Q: The target is SsrA-binding protein from Streptococcus equi subsp. zooepidemicus: MAKGEGNVLAQHKKARHDYHIVETVEAGIVLTGTEIKSVRAARIQLKDGFAQIKNGEAWLVNVHIAPFEQGNIWNADPERTRKLLLKKREIQHLADELKGTGMTLVPLKVYLKDGFAKVLIGLAKGKHDYDKRESIKRREQDRDIRRVMKSVNRR

The starting design is a 74-residue minibinder: MLEKFLAKMLKAIENDGDNPESIKALEALQRLYTYIDDDDDDDEEEYEEIVKDIIYVFKNFYPEYFEEFLELIQ

Modelled complex:
């Protein structure tokens, strides 16, 4: 089965409009039993999620997995940070690619392989992030100039 | 084979509630599956760590599946 084409449970469609996806990597994800059941029921939302590399490990942040209704009060926090499962070489590669580049890691899809949840992670460059970084820098410079040279910087 | 056994174990363990033992077992299981599902893998140390963890879990918390697991990994 091709990467990201199986039984898709969640898709971050807006990501492909907002980002240039430079590279993708398939990761496993550490889920509890009740989380596995919720994901299998497609009760997972990716839209605010991102991944981070921290201390040689990969983490999925701000992804919502709804509580499983048949679970007890011990259901995990729906928005807890979750460990992504990648080989050490893959983690090192992503960390190197992120260094000093302004890129981010975004979850693109969640799907099942043999009953196991997989997350397709995209190494993403914002389509407007270059403009935003330069715009912020120019605003700060313009603000400083206005404070000192007001007659020159009327806007 | 091993992938089918792991899938069976996933289903069995996910129904045991979210106690510390089942959470550890699921982590070990998900890690082993992810490792063997990857086509390009040559880190024997990482594999050995993964196998050590899942052997501990099966032996101590799921002994009824331990012998079948051992036969599958040789």
């Amino acid at each position: 089965m091709a990467k990201g084409e199986g039984n898709v449970l969640a898709q971050h469609k807006k990501a492909r409009h907002d980002y240039h996806i430079v590279e993708t990597v398939e990761a496993g994800i550490v889920l509890t039993g009740t989380e596995i059941k919720s994901v299998r029921a497609a009760r997972i939302q990716l839209k605010d999620g991102f991944a981070q590399i921290k201390n040689g490990e990969a983490w999925l942040v701000n992804v919502h997995i709804a509580p499983f209704e048949q679970g007890n009060i011990w259901n995990a926090d729906p928005e807890r940070t979750r460990k992504l499962l990648l080989k050490k070489r893959e983690i090192q590669h992503l960390a190197d690619e992120l260094k000093g580049t302004g890129m981010t890691l975004v979850p693109l899809k969640v799907y099942l392989k043999d009953g196991f949840a997989k997350v397709l992670i995209g190494l993403a460059k914002g389509k407007h992030d270059y403009d935003k970084r330069e715009s912020i820098k120019r605003r700060e410079q313009d603000r400083d100039i206005r404070r000192v040279m007001k007659s020159v910087n009327r806007r | 084979m091993l992938e089918k056994f792991l899938a069976k174990m996933l289903k069995a363990i996910e129904n045991d509630g979210d106690n510390p033992e089942s959470i550890k077992a699921l982590e070990a299981l998900q890690r082993l599956y992810t490792y063997i599902d990857d086509d390009d893998d040559d880190d024997e140390e990482e594999y050995e760590e993964i196998v050590k963890d899942i052997i501990y879990v099966f032996k101590n918390f799921y002994p009824e599946y331990f012998e079948e697991f051992l036969e599958l990994i040789q």

How does it sit on the target?

A: All structures and outcomes here are computational predictions, and none comes from an assay. The binder's second helix lies across target strands bearing Val30, Leu85 and Phe116. Its first helix meets the target helix containing Ile36 and Arg40, and an acidic binder loop faces the target's Lys87 and Arg89.

Q: What does the first trial, A7E/D18W/E27D/Q30I, do?

A: The predicted effect is strongly negative, so the starting design remains the incumbent, the best so far. Originally, binder Asp18 hydrogen-bonds to target Thr32, Gly33 and Thr34, Glu27 pairs with target Lys83, and Gln30 bonds to the backbone of target Leu31. The variant cannot be placed reliably. Disrupting those polar contacts may be responsible, but no substitution is isolated.

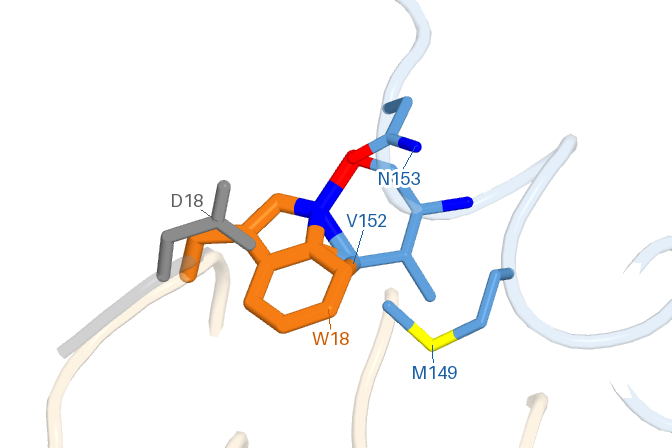
D18W near target Met149, Val152 and Asn153, with the old binder overlaid on the new pose, the old side chain gray, the new orange and target residues blue. Dashes in these pictures mark polar contacts in a single prediction; the text counts only contacts that most of the models share.

Q: And E46D, in the third helix?

A: It is expected to reduce affinity slightly. The shorter acid still rests against target Lys88 and adds a salt bridge to it. However, binder Leu10 loses target Ile36 and Gly115, and binder Asp18 loses its bond to target Thr32, which may outweigh the gain.

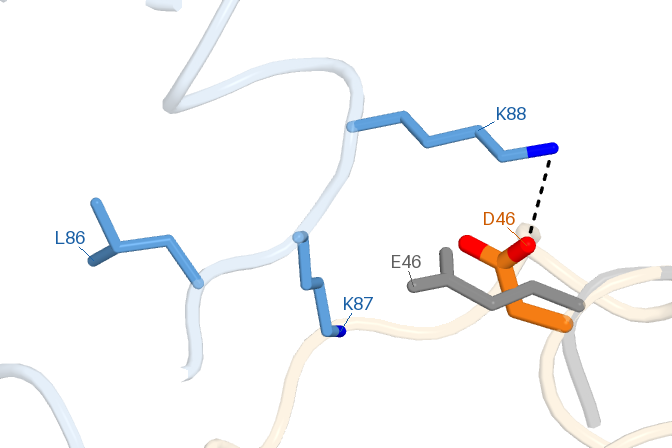
E46D beside target Leu86, Lys87 and Lys88.

Q: What about E14A, in the first helix?

A: Predicted binding is about unchanged, so the incumbent stays. Glutamate touches target Gly33, Ile36 and Lys37 and pairs with Arg40, while alanine keeps only Gly33. That salt bridge appears dispensable, though new contacts from the binder's acidic loop may compensate.

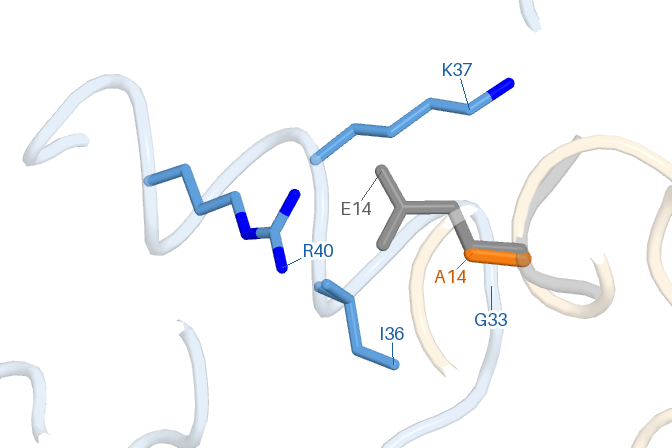
E14A with target Gly33, Ile36, Lys37 and Arg40.

Q: How does L29I fare in the second helix?

A: It is predicted to boost binding and becomes the incumbent. Both side chains lie against target Phe116, so the contacts do not explain the gain. Isoleucine branches closer to the backbone and may fit the ring better.

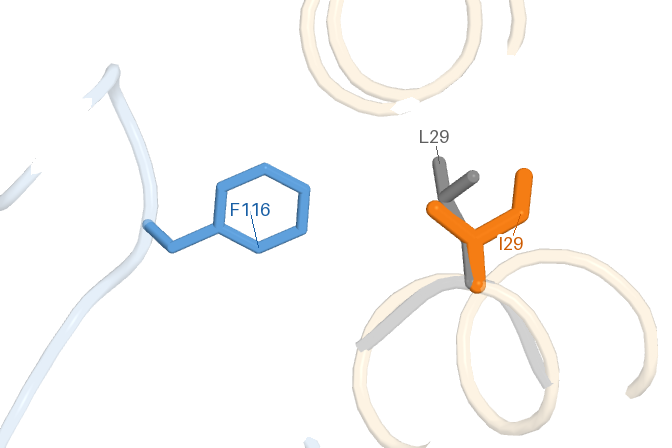
L29I beside target Phe116.

Q: What happens with D37E, at that helix's end?

A: The computed effect is neutral, and it is not kept. Either acid forms salt bridges with target Lys113 and Lys118 while sitting near the like-charged Glu26, suggesting that extra length adds little.

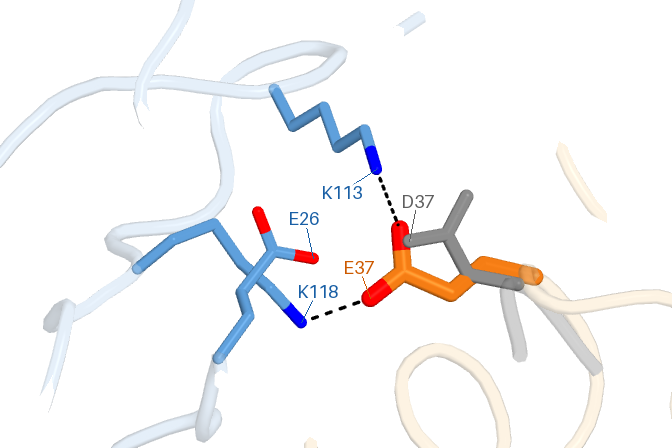
D37E among target Glu26, Lys113 and Lys118.

Q: And T34F, in the same helix?

A: It is computed to be unfavorable. Threonine contacts target Gly28 and Leu85, and phenylalanine also reaches Ala27 and Leu86. But binder Arg31 loses target Leu85, and hydrogen bonds to target Lys87 and Lys88 disappear, so the ring may unsettle its neighbors.

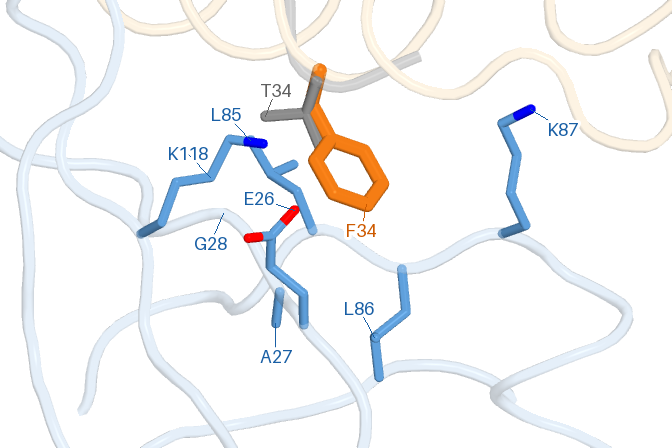
T34F with target Ala27, Gly28, Leu85 and Leu86.

Q: What does N19S do, in the loop after the first helix?

A: The predicted effect is slightly negative. Asparagine has no lasting target contact, whereas serine grazes target Trp74, which binder Pro20 now also meets. These contacts do not account for the decline.

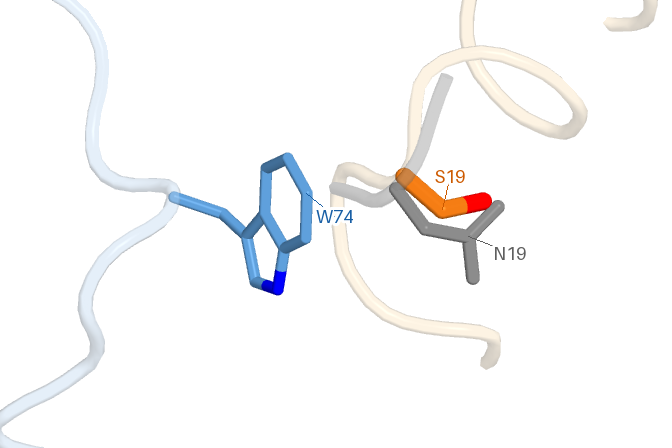
N19S near target Trp74.

Q: What about K11D/E14A/D16E/T34F?

A: This is expected to enhance affinity slightly, and all four substitutions join the incumbent. In the binder's first helix, Asp11 forms a salt bridge with target Arg40, where lysine placed a like charge. Binder Ala14 touches target Gly33, position 16 stays off the interface, and Phe34 again covers the patch around target Leu85. Since E14A alone is neutral and T34F alone unfavorable, the charge reversal is a plausible contributor, but no trial isolates it.

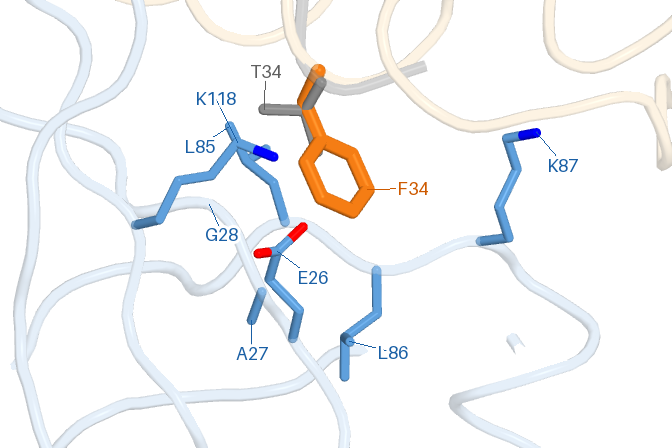
T34F, within the combined substitutions, beside target Ala27, Gly28, Leu85 and Leu86.

Q: How does E46Q compare?

A: Expected affinity hardly moves, and binder Glu46 stays. Glutamate rests against target Lys88, while the uncharged glutamine only brushes it, so that contact seems to contribute little.

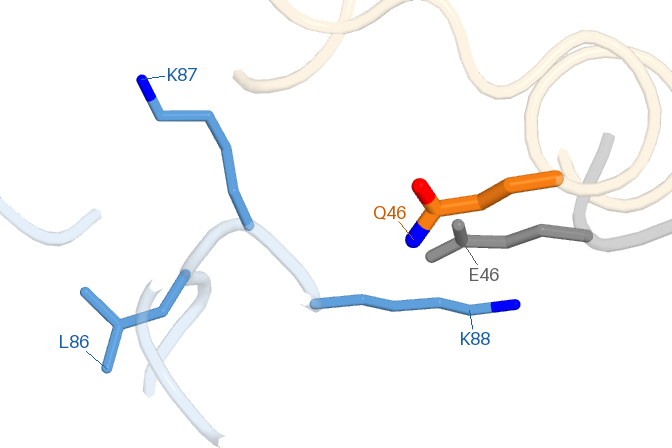
E46Q near target Leu86, Lys87 and Lys88.

Q: And D11E?

A: It is computed to be neutral, leaving the incumbent in place. Both acids pair with target Arg40, so this site apparently accepts either length.

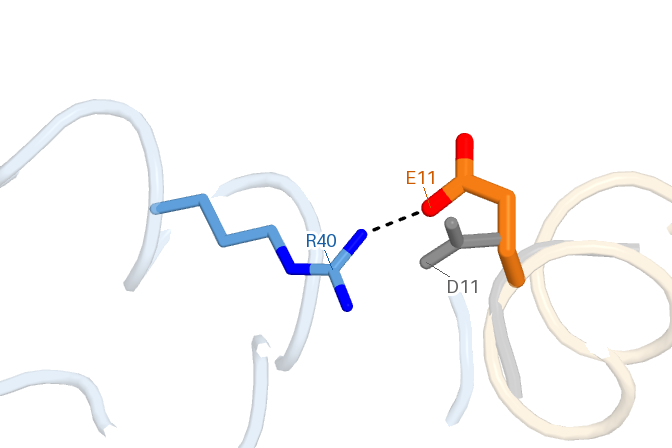
D11E beside target Arg40.

Q: What does I29S do?

A: It is predicted to diminish binding. Isoleucine sits against target Phe116, which the small, polar serine scarcely reaches. Together with L29I, this suggests that the ring needs a hydrophobic partner and that its shape matters.

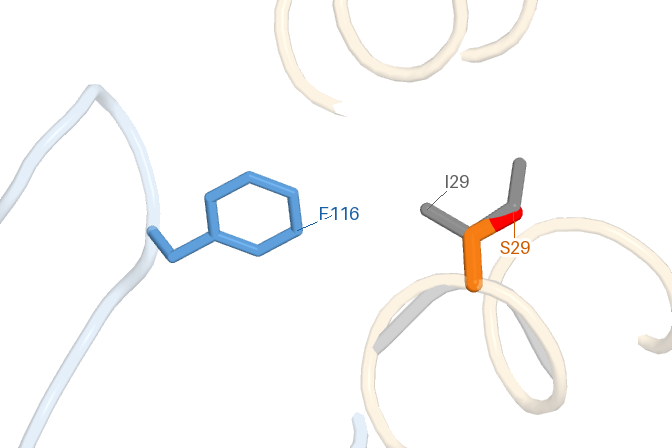
I29S near target Phe116.

Q: What about F58L, in the third helix?

A: The predicted effect is positive, making this the new incumbent. Neither residue holds a contact with the target, so the interface offers no explanation. Leucine might improve the binder's internal packing.

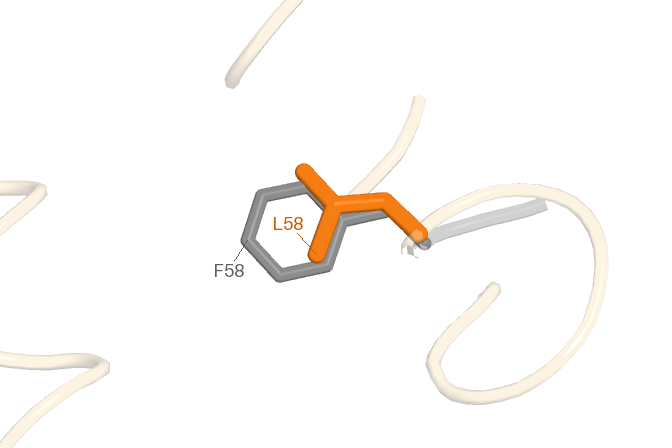
F58L, with no target residue close enough to draw.

Q: And N15D, in the first helix?

A: Predicted binding stays level, and it is not kept. Asparagine skims target Lys37, whereas aspartate forms a salt bridge with it. Losses elsewhere, including binder Leu26 against target Thr32, may offset that, and exposed charge pairs often add little because water competes for them.

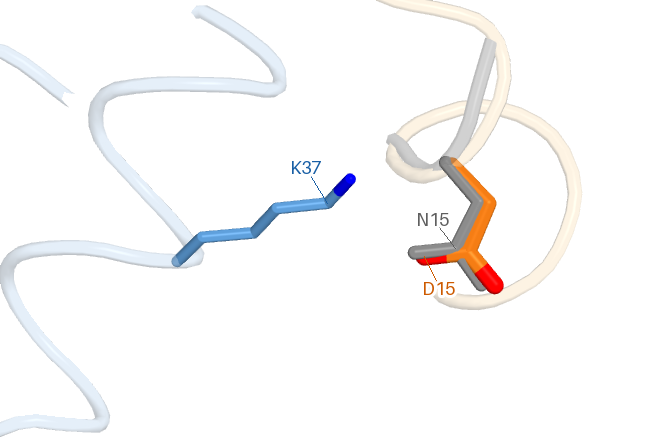
N15D beside target Lys37.

Q: How does L26N/F34W/E46D/I54A fare?

A: It is computed to be highly unfavorable. Binder Leu26, in the second helix, nestles against target Thr32 and Ile36, which asparagine only grazes. Binder Trp34 gains a hydrogen bond to the backbone of target Leu85, Asp46 pairs with target Lys88, and position 54 stays off the interface. Lost hydrophobic packing at 26, or a fold loosened by I54A, could be responsible, but the effects cannot be separated.

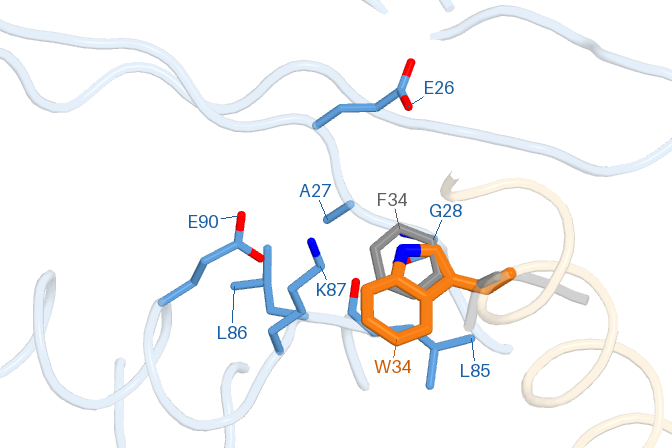
F34W with target Gly28, Leu85, Leu86 and Lys87.

Q: What happens with D38N, in the acidic loop?

A: No appreciable change in affinity is expected, so the incumbent holds. Asparagine keeps the contact with target Lys87 and removes a like charge near target Glu90, suggesting that this repulsion costs little.

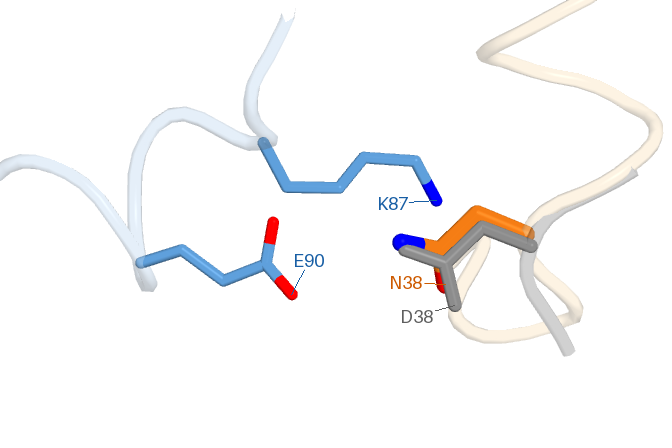
D38N near target Lys87 and Glu90.

Q: And N19L?

A: The predicted effect is neutral, and it is not carried forward. Asparagine lightly touches target Trp74, while leucine finds no stable partner. Binder Asp18 and Pro20 also lose that ring, perhaps balanced by a new salt bridge from binder Asp41 to target Lys87.

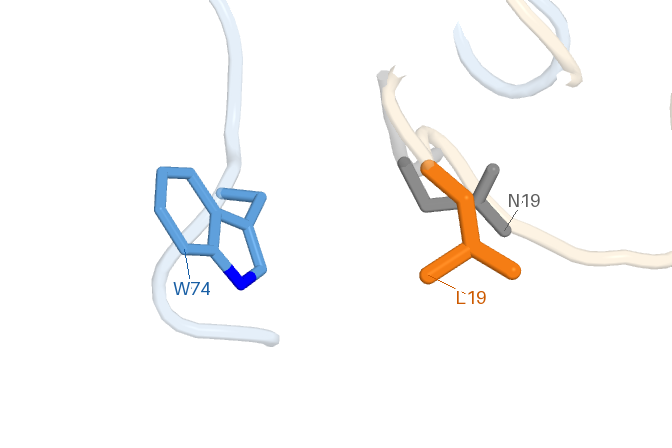
N19L near target Trp74.

Q: What about E3K/N15D/Y35L/E64Q?

A: Computed binding is about the same, and the incumbent stays. Binder positions 3 and 64 remain off the interface, and position 15 only brushes target Lys37 before and after. Leucine gives up the contact of binder Tyr35 with target Lys87, though binder Phe34 now reaches that lysine and may compensate.

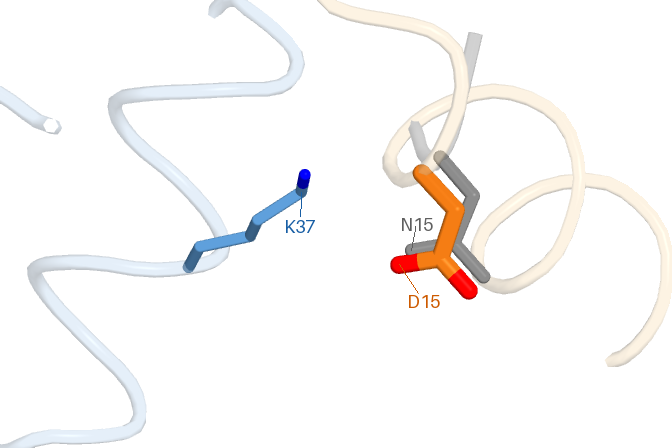
N15D, within the combined substitutions, near target Lys37.

Q: Which design is best overall?

A: The one carrying K11D/E14A/D16E/L29I/T34F/F58L: MLEKFLAKMLDAIANEGDNPESIKALEAIQRLYFYIDDDDDDDEEEYEEIVKDIIYVLKNFYPEYFEEFLELIQ

Together these substitutions are expected to enhance affinity greatly over the start, and the interface is modelled with confidence.

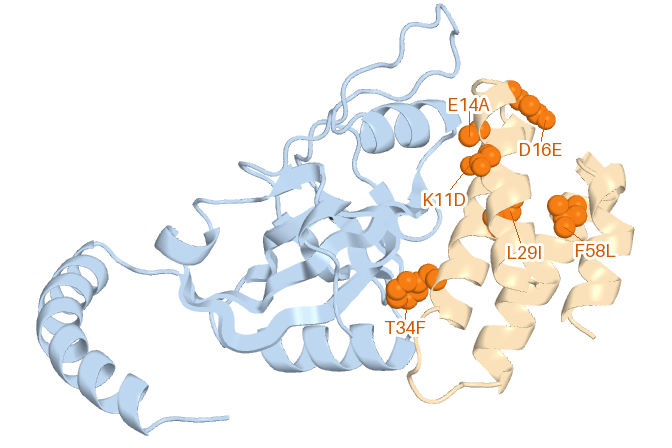
The final complex, with the target pale blue, the binder pale orange and side chains that differ from the start as orange spheres.

Q: What does this target want from a binder?

A: The predictions favor hydrophobic packing along the binder's second helix, with Leu26 against target Thr32 and Ile36, and isoleucine at 29 against target Phe116. Binder Phe34 covers target Leu85, but is unfavorable when introduced alone. Away from the interface, leucine is preferred to phenylalanine at 58.

Polar contacts surround this center. The favored design hydrogen-bonds through Asp18, Gln30 and Tyr33, and sets acids against the target's basic residues: binder position 11 against Arg40, 27 against Lys83, 37 against Lys113 and Lys118, 40 against Arg89, and 49 against Lys88. Either acid serves at 11 and 37.

The predictions argue against a small polar residue at binder position 29. They also suggest caution in replacing binder Asp18, Leu26, Glu27, Gln30 or Ile54, although that evidence comes only from combined substitutions. An added salt bridge or a larger side chain does not by itself ensure better predicted binding.